# Tuning a nanobody against a COQ10 START domain

A lone tryptophan stands out among the mostly polar residues of this site on the coenzyme Q-binding protein COQ10 START domain-containing protein from Dermatophilaceae. All structures and binding outcomes below were predicted by a model, and none was measured in an assay.

Target sequence: MAVTLIRIVGARPPAVWAAVCDFAAHAHAMPRTTIWCDAGAPGVDWRFVARRRVGPLRVDDTMRITYWSPLGEGDEPESGHFELVREGPQLAGWAQIAVEPGPTRSSTRLTWREEVTSARLPLLTRPRVLRRAADVATARFFDHAIDHFSAAARSIEAGR

Starting nanobody: DVQLVESGGGSVQAGGSLRLSCAASGRTSDIFRVAWFRQAPGKEREFVVAINLLSGYTSYADSVKGRFTISVDNAKDTVYLQMNSLKPEDTAVYYCAAYLFARGRTKAEYYWGLGTQVTVSS

Backbone model:
Amino acid sequence: MAVTLIRIVGARPPAVWAAVCDFAAHAHAMPRTTIWCDAGAPGVDWRFVARRRVGPLRVDDTMRITYWSPLGEGDEPESGHFELVREGPQLAGWAQIAVEPGPTRSSTRLTWREEVTSARLPLLTRPRVLRRAADVATARFFDHAIDHFSAAARSIEAGR
Amino acid sequence: DVQLVESGGGSVQAGGSLRLSCAASGRTSDIFRVAWFRQAPGKEREFVVAINLLSGYTSYADSVKGRFTISVDNAKDTVYLQMNSLKPEDTAVYYCAAYLFARGRTKAEYYWGLGTQVTVSS
């Protein structure tokens, strides 16, 4: 089942977009995580990999951009939107991220919608306990990522 | 697939009002955003308004701000465009478009309605 998170961030949309799209910097929000990114700027088919240690396990989380509508372009230049899929090997799923003007001129509405499942061992991860453990680990990462994006965006806007 | 059917077009005098409907059927749970576009004879299709169905955020073209309002009835899978204070330059065929997010597919999908004519007389 997909989960939708909506947050009001106290920074303007360009700063939030810059923070969210700095995929390489996301590693700083998570212990024992390294990130590899494709060369060049993000866009459709651009990939990044988050390699994390979760307890005794190493989890590689490969993500590929499937939709890219950057802030400042198109018919709705005040909004940015991208989507990605998880290509495994351990995790599958998708995410949908939107950055839109918030209720005040100095705020942003950040929408994060996602569904994460196990990619490799469906029979072994069909028990709710095993799938739930994987979902919790991933949800904690997203909670940290959202908090990191918010702090980074506020820092960008303050000139740091 | 998603199918979109516009309705509510017609002829009206300048200063009048019309309400357009865009009824969606099919894979409507995947729709992320709905937009209205319009195309006048001899002109390119132009953006009018969009709504993000998850957040409720709306975006209007400058030419229609304050006169047009988009709204959603989730129970009927229908999006409405209330058009007030209509001007002759609003005369066009109005199209709705639905943006479906990829949900594990390789790319996002876009679907268009067939359009409804709006004519505003001086």

Numbering is sequential along each chain and follows no antibody scheme. In the starting model, binder Phe101 in CDR3 lay against that tryptophan, target Trp94, while CDR2 gathered around target Glu100 and CDR1 reached target Glu76 and His81. Each variant was compared with its parent, the best design up to that point.

## 1. R33V/G104H

R33V/G104H was predicted to bind far worse, and the model could no longer place the nanobody with confidence. Binder Arg33 had formed a salt bridge with target Glu76, which a short, uncharged valine cannot do. Histidine also added bulk where binder Gly104 had grazed target Val85, so either substitution could have been responsible.

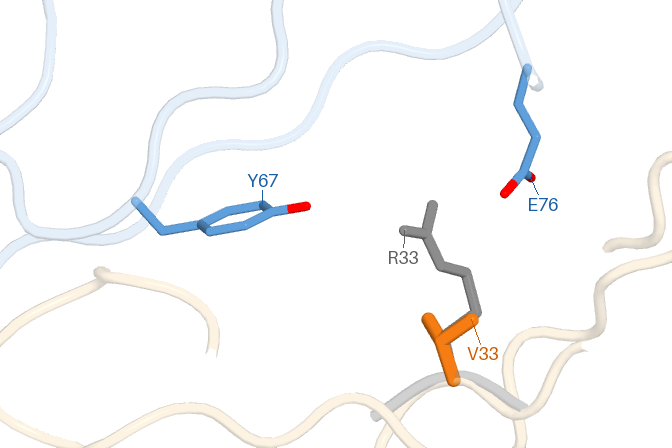
R33V laid onto the parent's pose near target Tyr67 and Glu76, with the old side chain gray, the new one orange and target residues blue. Dashes in these pictures mark polar contacts in a single prediction; a bond that most other predictions lack is treated as absent in the text.

## 2. S55Y

S55Y was computed to be strongly unfavorable. Binder Ser55 in CDR2 had hydrogen-bonded to target Glu100 and rested against Arg109, whereas the variant had no reliable pose. Tyrosine keeps a hydroxyl but holds it at the end of a large ring, probably too far out to make the same bond.

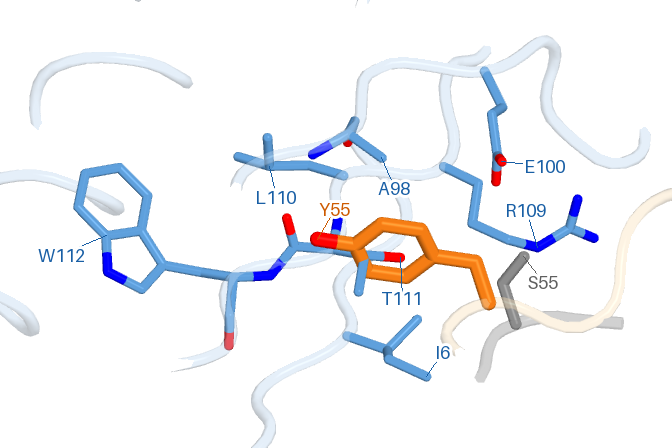
S55Y laid onto the parent's pose, with target residues including Glu100, Arg109 and Thr111.

## 3. R103L

With R103L, the modelled interface deteriorated sharply. Binder Arg103 in CDR3 had sat close to target Arg113, so removing its charge might have relieved repulsion, yet no dependable pose remained. The contacts do not explain this result.

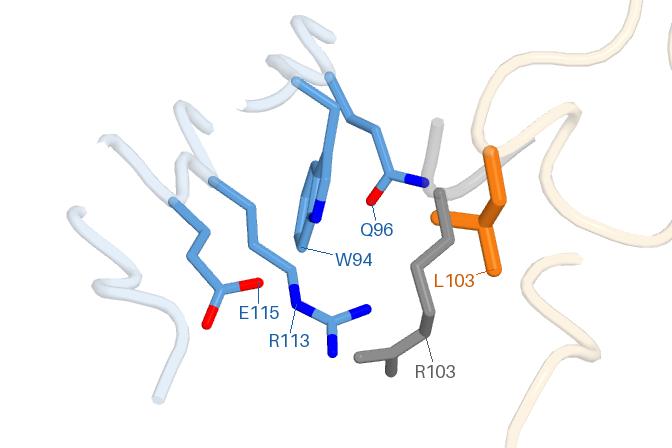
R103L near target Trp94, Gln96, Arg113 and Glu115.

## 4. S55F/R105Y

S55F/R105Y was predicted to impair binding severely, leaving the placement uncertain. Phenylalanine cannot reproduce the hydrogen bond from binder Ser55 to target Glu100, while binder Arg105 had only brushed target Thr66. Given the result for tyrosine alone, the ring at position 55 was the likelier cause.

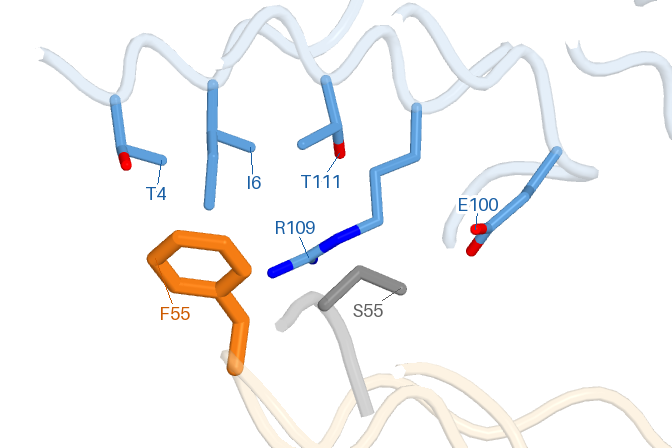
S55F among target residues including Ile6, Glu100 and Arg109.

## 5. S55N/T106L

The predicted effect of S55N/T106L was strongly negative, with no convincing complex. Asparagine can donate hydrogen bonds, but it is longer than binder Ser55 and may have fitted poorly between target Glu100 and Arg109. Leucine also replaced the polar binder Thr106, which had lightly touched target Arg64 and Thr66, so the two effects could not be separated.

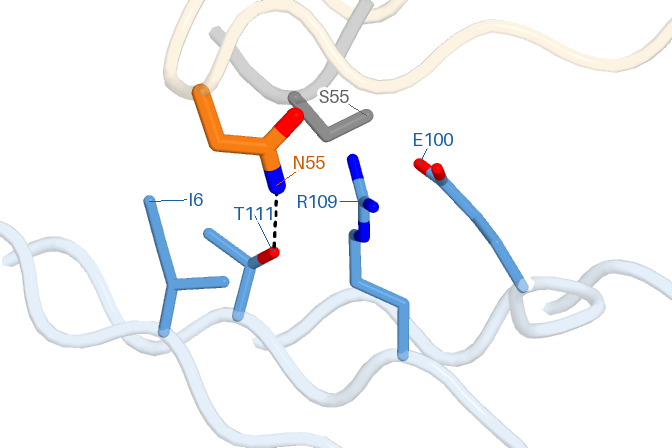
S55N beside target Ile6, Glu100, Arg109 and Thr111.

## 6. L54R/R103L

L54R/R103L was computed to be highly unfavorable, and the pose became unreliable. Binder Leu54 had leaned on target Arg113, where another arginine would bring like charges together. However, R103L had been very damaging alone, so this variant said little about position 54.

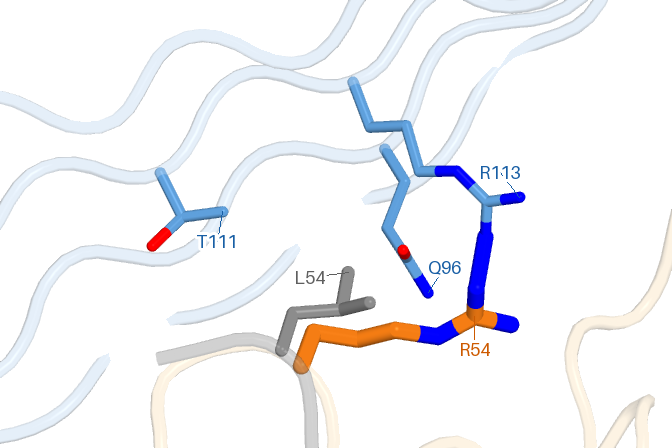
L54R beside target Gln96, Thr111 and Arg113.

## 7. L54I

L54I was predicted to improve binding, and this variant became the parent. Where binder Leu54 had packed against target Arg113, Ile54 made light contacts across Thr4, Ile6, Thr111 and Arg113. Isoleucine is similarly hydrophobic but branches nearer the backbone, a shape that may have suited these strands better. Elsewhere, binder Arg33 lost its packing against target Glu76 but kept the salt bridge.

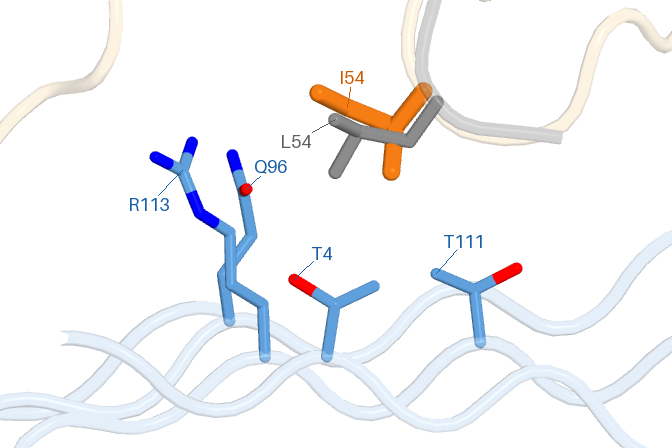
L54I with target Thr4, Gln96, Thr111 and Arg113.

## 8. R103G

The predicted effect of R103G was neutral, so the parent stayed. Glycine removed the binder's positive charge near target Arg113 and just reached Trp94, but binder Ala102 lost its backbone hydrogen bond to target Glu83. The relief and the loss may have cancelled. Arginine itself thus seemed dispensable, suggesting that leucine's shape or hydrophobicity had caused the earlier trouble.

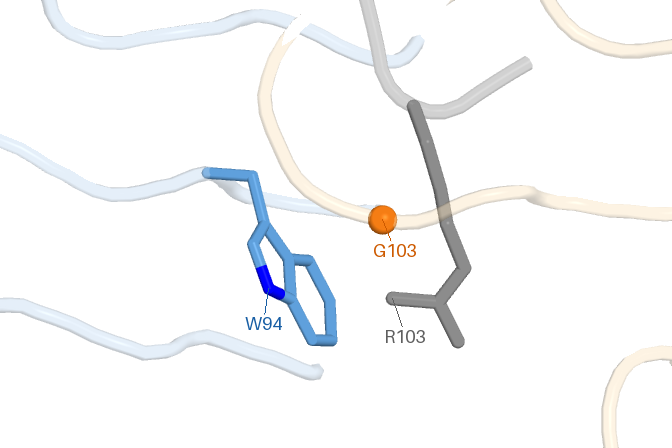
R103G next to target Trp94.

## 9. A50Y/R105T/A108V

A50Y/R105T/A108V was predicted to bind much worse and gave no trustworthy pose. Binder Ala108 had nestled against target Tyr67, while binder Ala50 and Arg105 had skimmed target Glu76 and Thr66, respectively. Enlarging either alanine could have crowded the interface, although no substitution was isolated.

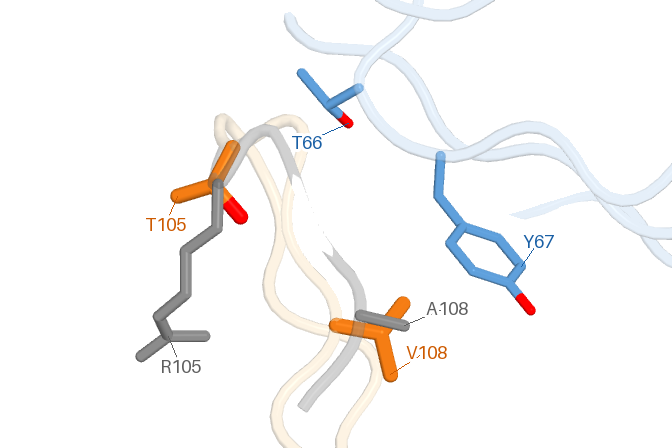
A108V and R105T laid onto the parent's pose near target Thr66 and Tyr67.

## 10. R33M/S59G

The modelled interface deteriorated badly with R33M/S59G, and the nanobody's position was left in doubt. Both binder residues had engaged target Glu76, Arg33 through its salt bridge and Ser59 through packing. Methionine is long but uncharged, and glycine has no side chain, so the pair probably loosened the hold on this acidic loop.

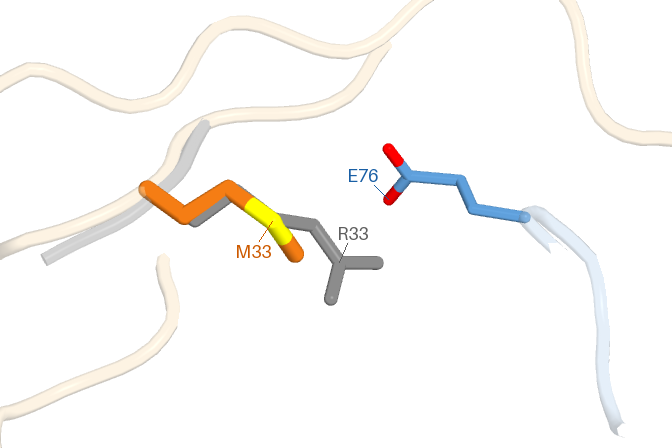
R33M laid onto the parent's pose beside target Glu76.

## 11. T106W

T106W was computed to be unfavorable. Binder Thr106 had made glancing contacts with target Val44, Arg64 and Thr66, and the much larger tryptophan merely grazed Arg64 and Thr66. The backbone hydrogen bond from binder Ala102 to target Glu83 also disappeared, suggesting that the ring disturbed CDR3 without adding useful packing.

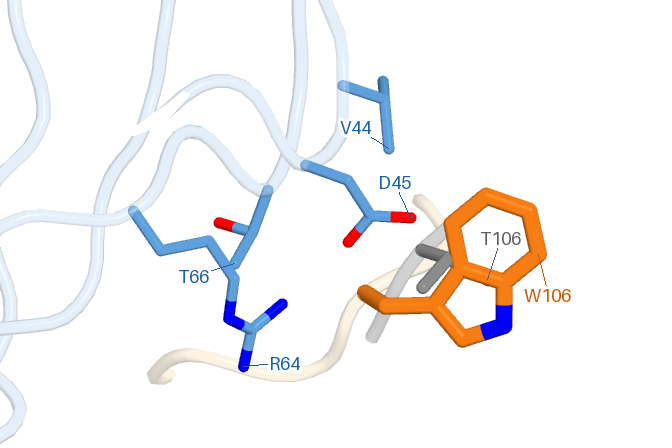
T106W near target Val44, Asp45, Arg64 and Thr66.

## 12. Y110F

Y110F was predicted to impair binding. Binder Tyr110 had only a marginal contact with target Tyr67 in this parent, and phenylalanine kept no consistent contact, although binder Arg33 regained its packing against target Glu76. The hydroxyl may have helped position CDR3, but such small contact changes explain little.

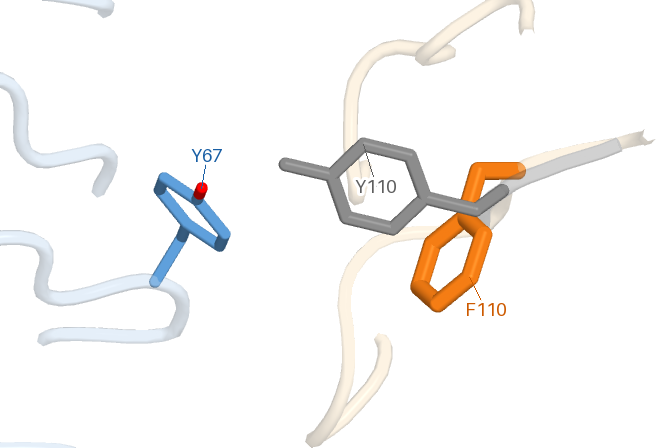
Y110F near target Tyr67.

## 13. F32Y/N52T/Y57L

F32Y/N52T/Y57L had a large negative predicted effect, and no credible pose emerged. Binder Asn52 had hydrogen-bonded to target Glu100, and binder Tyr57 had covered Glu100 and Pro101. Threonine may have been too short for that bond, and leucine lacks tyrosine's flat ring. The hydroxyl added to binder Phe32, which had lain against target His81, could also have contributed.

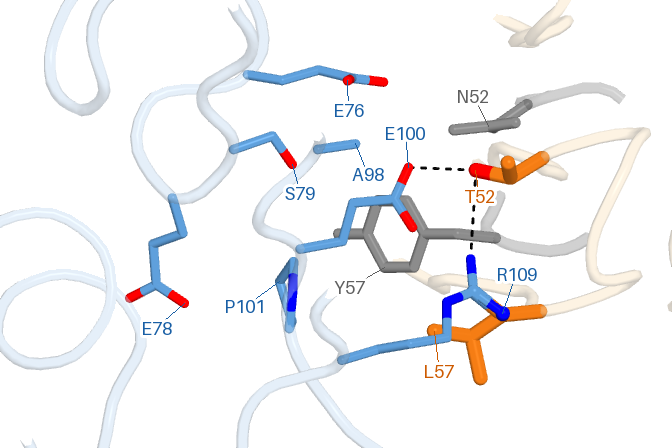
Y57L and N52T with target residues including Glu78, Glu100 and Pro101.

## 14. F32W/R33K/R103G

The modelled interface improved with F32W/R33K/R103G, and all three substitutions were carried forward. Binder Trp32 kept the contact with target His81 using a larger ring, and binder Lys33 preserved the salt bridge to target Glu76. Binder Gly103 shed the charge near target Arg113 and lightly touched Glu83 and Trp94. Because R103G alone had been neutral, the gain presumably needed at least one CDR1 substitution.

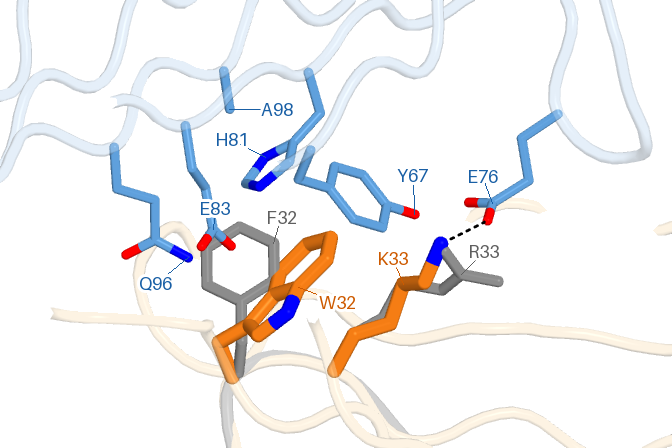
F32W and R33K with target residues including Glu76, His81 and Gln96.

## 15. K33R/A102G/Y110R

K33R/A102G/Y110R was predicted to bind worse. Binder Arg33 retained the salt bridge to target Glu76, and binder Gly102 retained the backbone hydrogen bond to target Glu83. Neither tyrosine nor arginine at binder position 110 touched the target consistently, and framework Phe37 even gained contact with target Asp75. These contacts leave the decline unexplained.

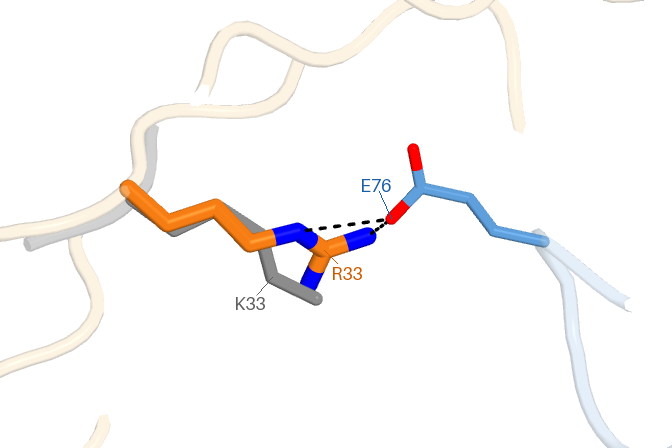
K33R beside target Glu76.

## 16. A102G/A108S

A102G/A108S was computed to be favorable, and both substitutions were kept. Binder Ala108 had rested on target Tyr67, whereas Ser108, with its added hydroxyl, hydrogen-bonded to target Glu83. Binder position 102 gave up its backbone bond to that same glutamate and had no persistent contact as glycine. Meanwhile, binder Tyr99 gained packing against target Tyr67 and His81, and binder Trp32 against target Ala98. CDR3 may have settled into a closer fit, though neither substitution could be credited alone.

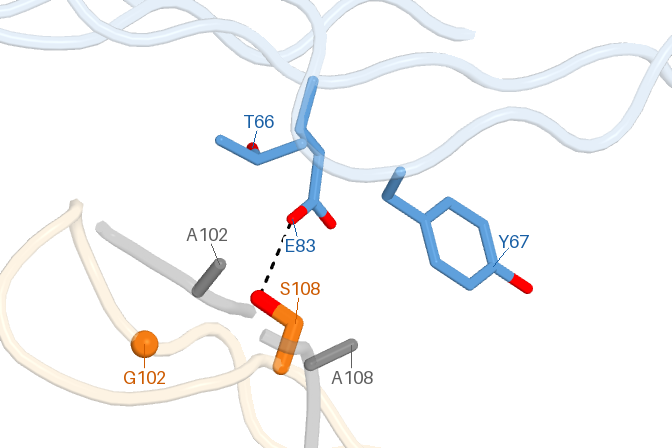
A108S and A102G near target Thr66, Tyr67 and Glu83.

## What this target wants from a binder

The best design was variant 16, which carried F32W/R33K/L54I/A102G/R103G/A108S. It had a confidently modelled interface and was predicted to bind far better than the starting nanobody.

Final sequence: DVQLVESGGGSVQAGGSLRLSCAASGRTSDIWKVAWFRQAPGKEREFVVAINLISGYTSYADSVKGRFTISVDNAKDTVYLQMNSLKPEDTAVYYCAAYLFGGGRTKSEYYWGLGTQVTVSS

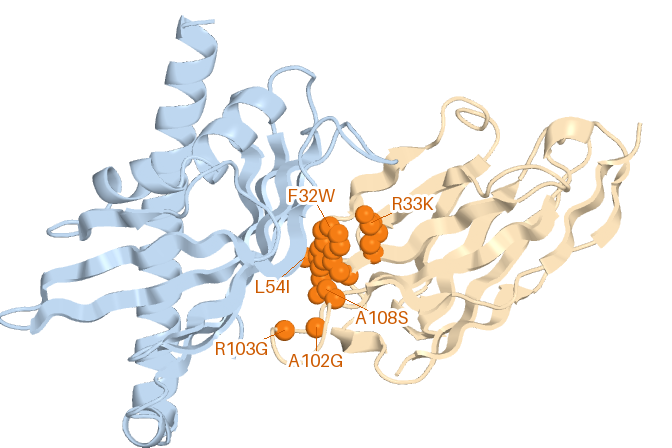
The final complex, with the target pale blue, the binder pale orange and the side chains that differ from the start as orange spheres.

The predictions favor polar partners for the target's glutamates. Binder position 33 should carry a positive side chain for target Glu76, with binder Phe47 and Ser59 packing alongside. Target Glu100 is served by the small donors Asn52 and Ser55 in CDR2, and target Glu83 by Tyr99 and Ser108 in CDR3.

Around those bonds, the models favor aromatic packing. That means binder Trp32 and Tyr99 at target His81, binder Phe101 at target Trp94, and binder Tyr57 over target Glu100 and Pro101, with a hydrogen bond to Glu78. Isoleucine is preferred to leucine at binder position 54, the only gain traced to a single substitution. Glycine suits binder positions 102 and 103 in the final combination.

The predictions argue against a ring at binder position 55, leucine at 103, tryptophan at 106 and phenylalanine at 110. On the weaker evidence of combined substitutions, they also discourage removing the charge at 33 or disturbing Asn52 and Tyr57.